# Side-chain swaps in a nanobody against a Ferrimicrobium DUF4280 protein

A loop proline lay at the heart of the modelled site on the DUF4280 domain-containing protein from Ferrimicrobium, with the nanobody's CDR3 gathered around its ring. All structures and binding effects described here were computed, and experiments might show something different.

Target sequence: MASPPVVSEATCMCSFGLAPAVIQIPPVTGVTIEGRPAATIMNSMIDNIPTFDMCSTLSNPEVAAATAAKLGVMTPMPCVPVLSPWIPVSTTLIGGQPALVAGSTCLCAYGGVVEITFPGTTGVVL

Starting nanobody: EVQLVESGGGLVQPGRSLTLSCAASGFTGSNYADGWYRQAPGKQRELVAAIYDRSTYYADSVKGRFTISRDNAKNSIYLQMNSLRPEDTALYYCARIWRDSSGGFVSVWGQGTQVTVSS

Predicted complex (target, then binder):
């Protein structure tokens, strides 16, 4: 099964996030697809995915502390994601790293699941 | 060197349960994700479940039936497989992924354990 590759300006969403994130891929690998830098599974650092706006899980220490301060009323806090590499599903390599493709997920240390919502490409599959 | 060794596969009847185990050794780092993959003959390898710190992921085909867990004291990863179906028949692999000190991606894969679900 082939899947569309992910490129810079793709979008993703965390299961505990308030808003989707736009994925920023620096052009350092030199590989582009449909005119934009291609993503790999390593592109889940803060420079690539800075925030999902707010985080709403008690597994986030900031959320837990804020919620405790409000006597148990769920109190979301600004999202600062702590992400695994994207979980590899494609065997295609870009710059020696597995390509990031539509349908990929990565995990946040605070319990969230991050999924690609739009890969940024429409005319290519890997 | 980092090694992963799977065990617990076998032949079982539909509707029964199995627990797969993955023993990790030689790993001294932190901030890693573990996953279970499966591959049936003639099919592409697929991600079944993953775990990273407090987060877990399940493929839609196994949600509610399979549970991934990790015992850090034993450096072991488990896959509890309940309500097994013939379509779960596959070679199951565990994998560990992390970022090395240079920021690069590293993965280690086990050799796999066979699960066969048939009458």

Residues are numbered sequentially along each chain, not by an antibody scheme. The proline, target P85, shared its loop with I87 and P88, which met the nanobody's framework. On one side, CDR2 covered target L107 through G112, and on the other, CDR3 reached target I41 through M45. Each design was compared with the parent, meaning the best design up to that point.

## I97G

Binder I97, in CDR3, rested against target P85, I87 and P88. With glycine in its place, the nanobody was predicted to bind far more weakly, and no reliable complex emerged. Removing the side chain probably left this nonpolar stretch of the loop uncovered and made CDR3 more flexible.

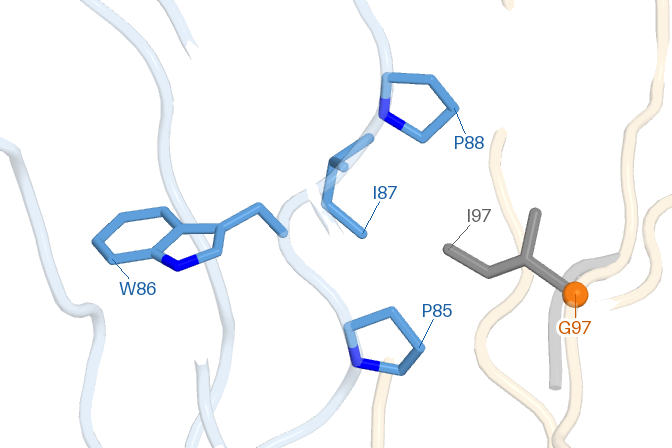
I97G laid onto the parent's pose, with the old side chain in gray, the new residue in orange and target P85, W86, I87 and P88 in blue. In every panel, a dashed line is a polar contact in that particular model; the text follows the consensus of the predictions, so the two can differ.

## A33Y

In CDR1, binder A33 only grazed target S84 and I87. The swap to tyrosine gave much weaker predicted binding. The nanobody could not be placed with confidence, perhaps because the space beside the target loop was too small for an aromatic ring.

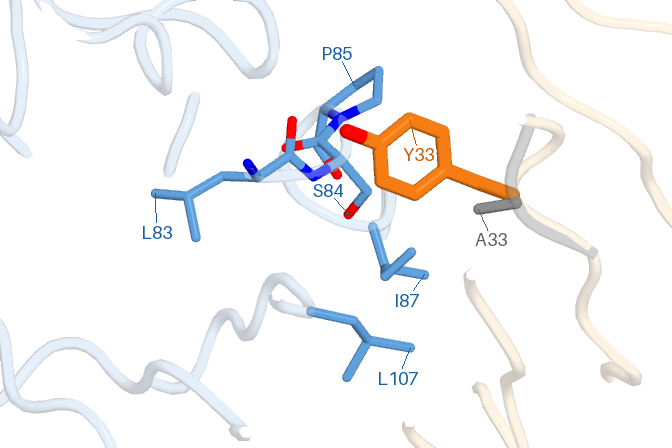
A33Y laid onto the parent's pose, near target S84, P85 and I87.

## R99N

Binder R99, in CDR3, formed hydrogen bonds with target S44 and the backbone of M42, while lying against M42, M45 and P85. The asparagine design was predicted to bind far more weakly and had no dependable pose. Asparagine can also donate hydrogen bonds, but it was probably too short to reach the same partners.

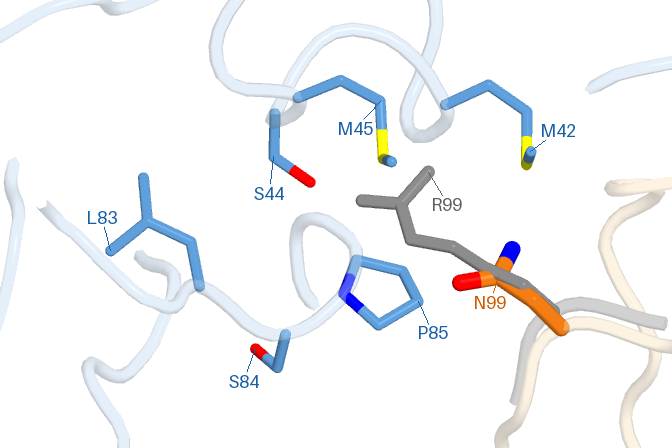
R99N beside target M42, S44, M45 and P85.

## Y52V

The ring of binder Y52, in CDR2, spanned target L83, S84, L107, C108 and A109. Predicted binding fell sharply with valine there. No trustworthy pose was obtained, but a short, branched side chain would be unlikely to bridge the two target segments as the ring had.

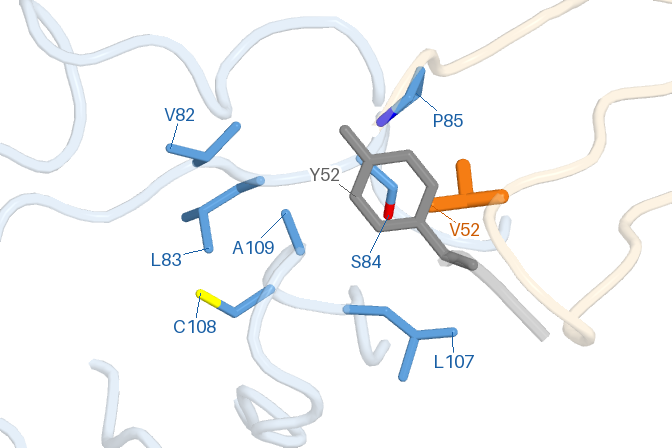
Y52V among target L83, S84, L107, C108 and A109.

## Y57L

This swap put leucine in place of CDR2 residue Y57, which leaned on T105 in a target strand. The design was predicted to bind much more weakly, and its placement was uncertain. A broad, flat ring may suit the strand surface better, although the modest original contact did not explain so large a loss.

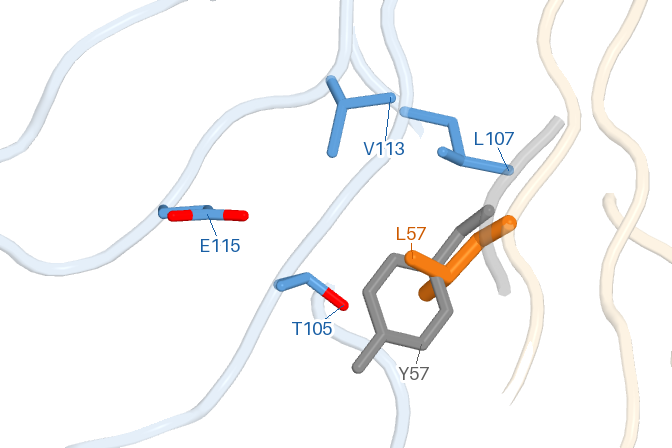
Y57L near target T105, L107, V113 and E115.

## S55G/F105Y

Binder S55, in CDR2, touched target L107 and G111 and hydrogen-bonded to the backbone of G111 and G112. Binder F105, in CDR3, sat against target I41, M42, P85 and P98. Together, the two swaps made predicted binding far weaker and left no convincing pose. Glycine removed a contacting side chain and tyrosine brought a hydroxyl to a mostly nonpolar patch, so either could have been responsible.

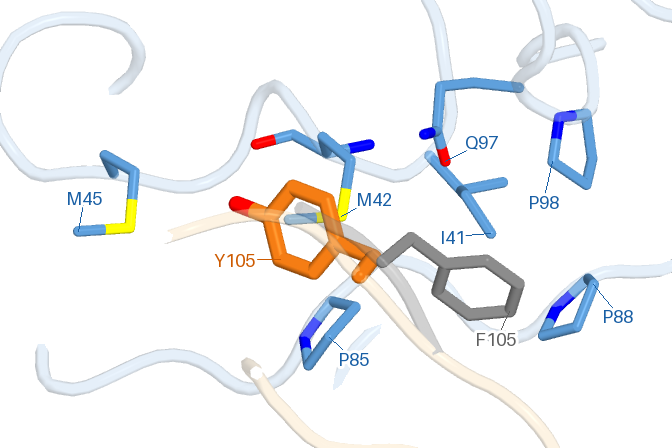
F105Y laid onto the parent's pose, among target I41, M42, P85 and P98.

## S55A/G104W

Alanine replaced binder S55, removing the hydroxyl beside target G111 and G112, and tryptophan replaced CDR3 residue G104, which had only brushed target M42. This design was predicted to bind far more tightly and became the parent.

A55 kept the contacts with target L107 and G111 without the hydrogen bonds. W104 reached target Q97, while binder F105 lost its contact with M42. The indole plausibly buried additional surface, though this pair alone could not apportion the gain. The serine's hydrogen bonds were evidently dispensable in this combination.

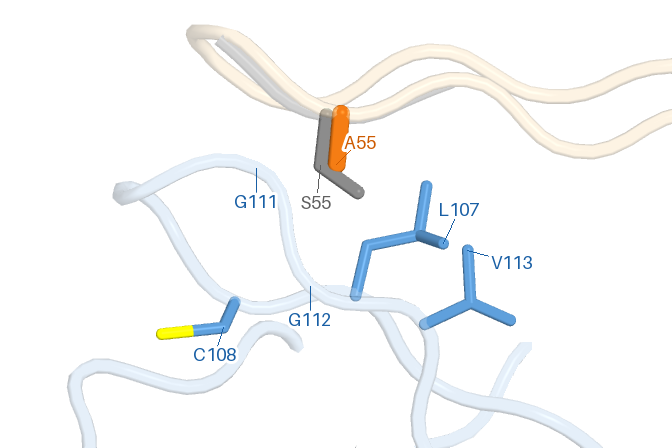
S55A beside target L107, G111 and G112.

## Y52F/F105N

In the new parent, binder Y52 lay between the target segments carrying L83 and L107, and binder F105 contacted target I41, P85, P88, Q97 and P98. Much weaker binding was predicted for the double swap, with no reliable pose. Asparagine probably covered the nonpolar patch poorly, but a role for the lost Y52 hydroxyl could not be excluded.

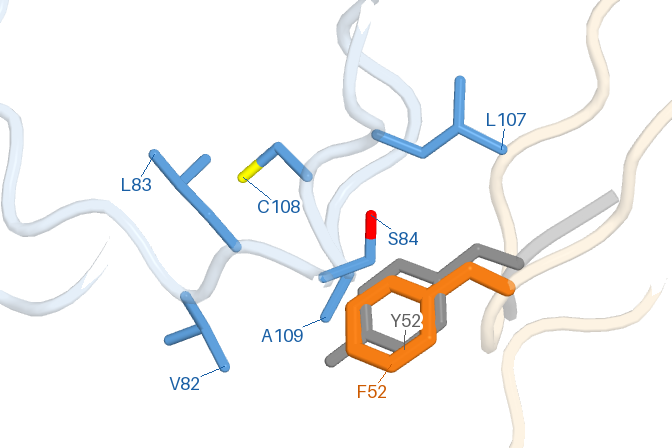
Y52F among target L83, S84, L107 and A109.

## A55G

Binder A55 sat against target L107 and G111. Trimming it to glycine gave a design predicted to bind far more weakly, and the complex could not be modelled confidently. Both serine and alanine had supported an interface here, which suggested that the position needed at least a β-carbon, either to touch the target or to restrain the CDR2 turn.

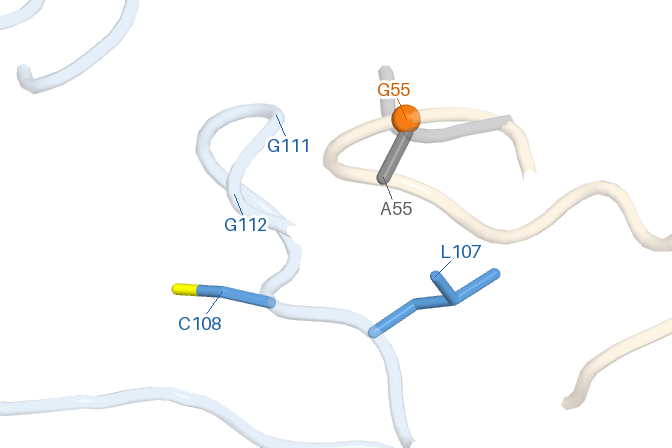
A55G laid onto the parent's pose, near target L107, C108, G111 and G112.

## R99M

Binder R99 still hydrogen-bonded to target S44 and the M42 backbone, and it touched M45 and P85. With methionine, the nanobody was predicted to bind much more weakly. M99 lay against target M42 and P85 but made neither hydrogen bond. Taken with R99N, this suggested that the site favored arginine's combination of long reach and a hydrogen-donating tip.

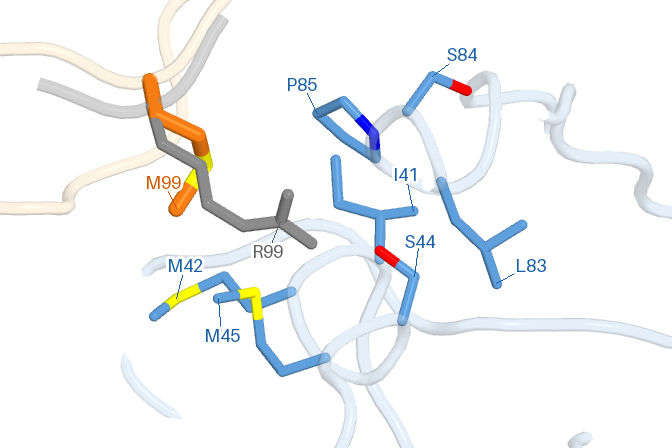
R99M beside target M42, S44, M45 and P85.

## D53K

Binder D53, in CDR2, touched target A109, and the swap to lysine reversed its charge. Tighter binding was predicted, and K53 was carried forward. The lysine also touched only A109, so the contacts did not account for the gain. A longer-range electrostatic effect, or relief from holding a carboxylate near nonpolar surface, was possible.

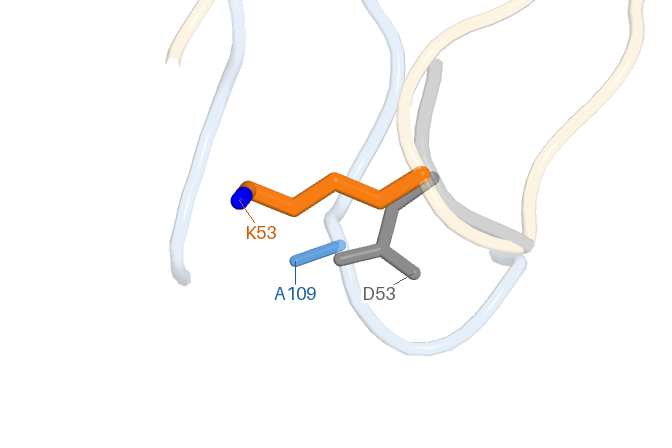
D53K next to target A109.

## R54K

The neighboring binder residue, R54, made a backbone-to-backbone hydrogen bond with target A109. The lysine design was predicted to bind about as tightly as the parent, and arginine was retained. K54 preserved the bond and added a contact with target S59. A main-chain interaction would be expected to tolerate such an exchange of long, basic side chains.

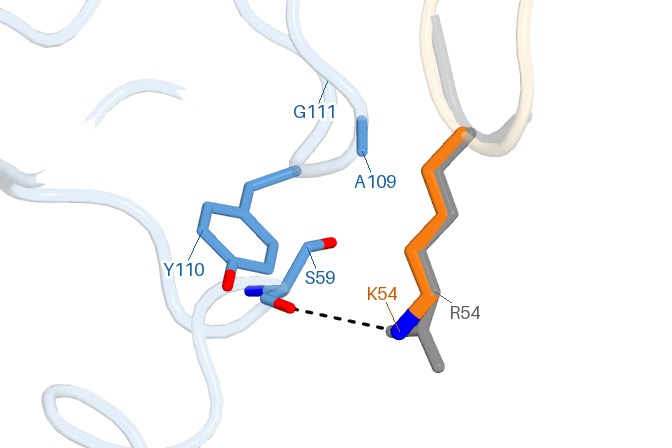
R54K near target S59, A109, Y110 and G111.

## F105L

Leucine replaced binder F105, whose ring lay against target I41, P85, P88, Q97 and P98. The design was predicted to bind more tightly and became the parent.

L105 touched target I41, M42 and P85, and its backbone formed a hydrogen bond with target Q97. Elsewhere, binder I97 lost contact with target I87. The smaller side chain may have let CDR3 settle into a position that allowed the new bond while keeping the nonpolar patch covered.

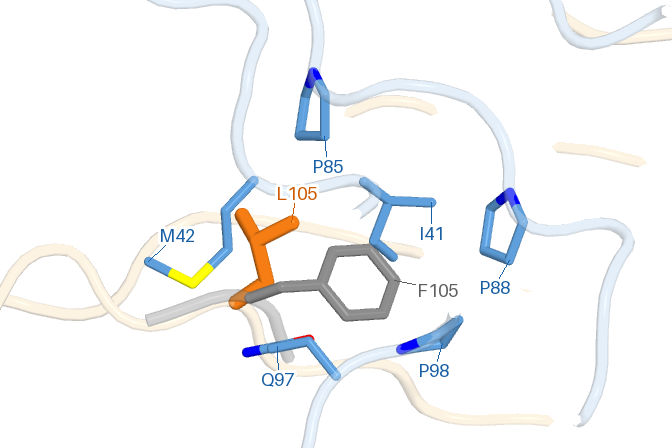
F105L among target I41, M42, P85, Q97 and P98.

## I97L/L105I

Two CDR3 residues were exchanged for their isomers. Binder I97 had touched target P85 and P88, while binder L105 had touched I41, M42 and P85 and bonded through its backbone to target Q97. Predicted binding tightened, and both swaps were kept.

Each new residue retained its predecessor's partners. Framework Y37 gained packing against target P88, and binder W104 gave up a contact with target M42. The shifted branching may have refined the fit around the prolines, but neither swap was tested alone.

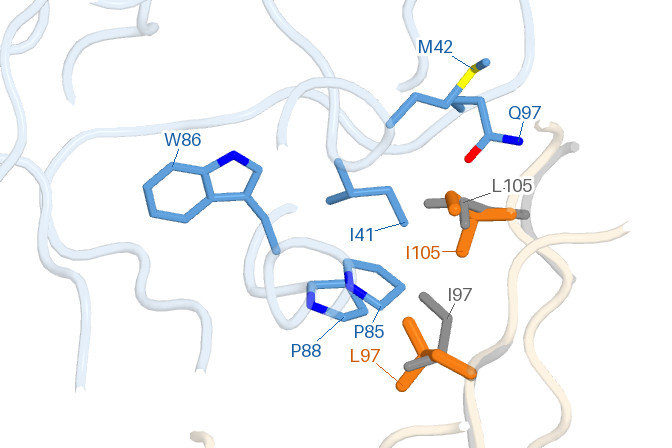
I97L/L105I around target I41, M42, P85, P88 and Q97.

## R99T/I105Y

Binder R99 bonded to target S44 and the M42 backbone and touched M45. Binder I105 covered target I41, M42 and P85, with its backbone bonded to Q97. Swapping both gave a nanobody predicted to bind far more weakly.

T99 merely touched target M42, and Y105 contacted I41, M42, P88 and P98 without the bond to Q97. Binder L97 gained contact with target I87, while Y37 lost its packing on P88. The missing hydrogen bonds were a likely cause, in line with the other R99 swaps, although the two positions' contributions could not be separated.

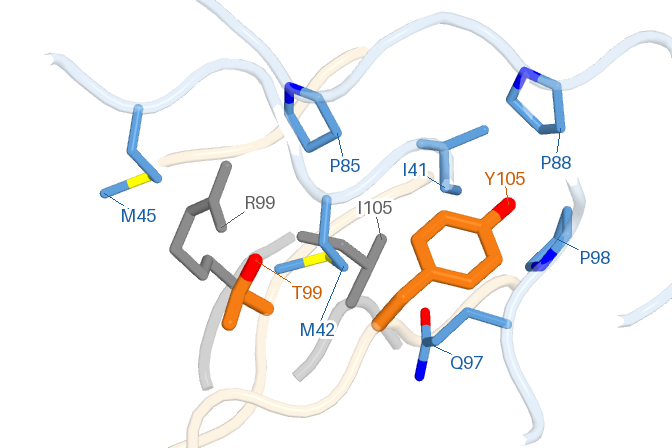
R99T/I105Y among target I41, M42, M45, P85, P88 and P98.

## W104G

Binder W104 lay against target G96 and Q97, and this swap restored the starting glycine. The design was predicted to bind far more weakly, and no credible pose remained. The reversal isolated the tryptophan's importance in this parent and suggested that it had contributed to the gain from S55A/G104W. Its broad ring probably supplied useful packing, whereas glycine may also have loosened CDR3.

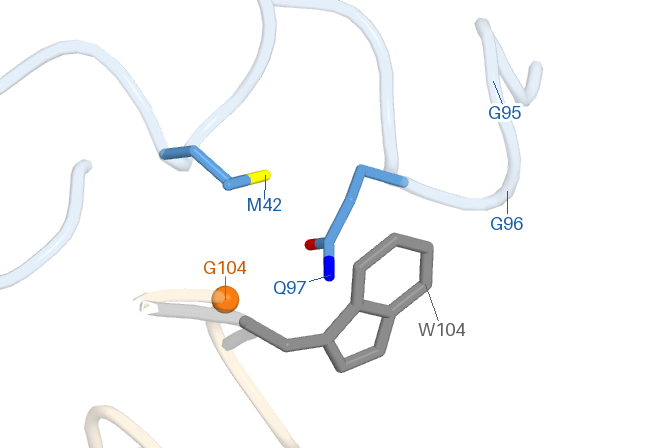
W104G laid onto the parent's pose, near target M42, G95, G96 and Q97.

## D53K/S55A/I97L/G104W/F105I

The best design overall was the one produced by I97L/L105I. Relative to the starting nanobody it carried D53K/S55A/I97L/G104W/F105I, and it was predicted to bind far more tightly, with a confidently modelled interface.

Final nanobody: EVQLVESGGGLVQPGRSLTLSCAASGFTGSNYADGWYRQAPGKQRELVAAIYKRATYYADSVKGRFTISRDNAKNSIYLQMNSLRPEDTALYYCARLWRDSSGWIVSVWGQGTQVTVSS

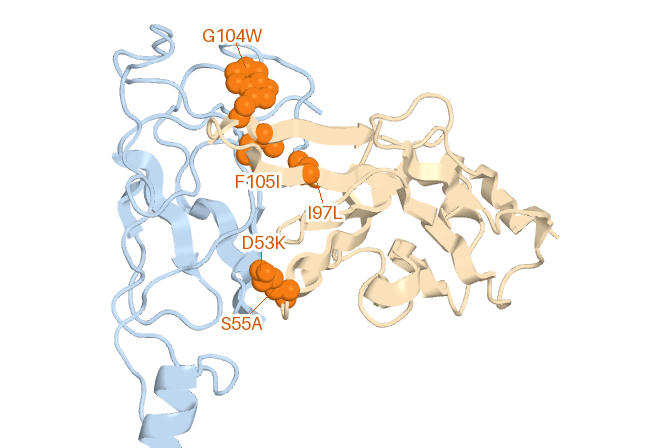
The whole final complex, with the target in pale blue, the binder in pale orange and the side chains that differ from the start as orange spheres.

## What the predictions favored

Around target I41, M42, P85 and P88, the predictions favored branched aliphatic side chains in CDR3, with leucine at 97 and isoleucine at 105 the best pairing tried. They also favored arginine at binder position 99, to reach target S44 and the M42 backbone, and tryptophan at 104, to cover target G96 and Q97.

In CDR2, the preferred residues were tyrosine at 52, bridging two target segments, and tyrosine at 57, over target T105. Position 55 suited a small side chain such as alanine, lysine outperformed aspartate at 53, and either arginine or lysine served at 54, where the backbone made the bond. Binder Y37, Q44, L47, A50 and W109 completed the modelled interface, mostly along target I87 through V89, but were never varied.

The predictions disfavored glycine at binder positions 55, 97 and 104, a bulky tyrosine at 33, the smaller aliphatic residues tried at 52 and 57, and every tested replacement of R99. Tyrosine and asparagine at 105 also appeared only in designs with much weaker predicted binding, though always alongside a second swap.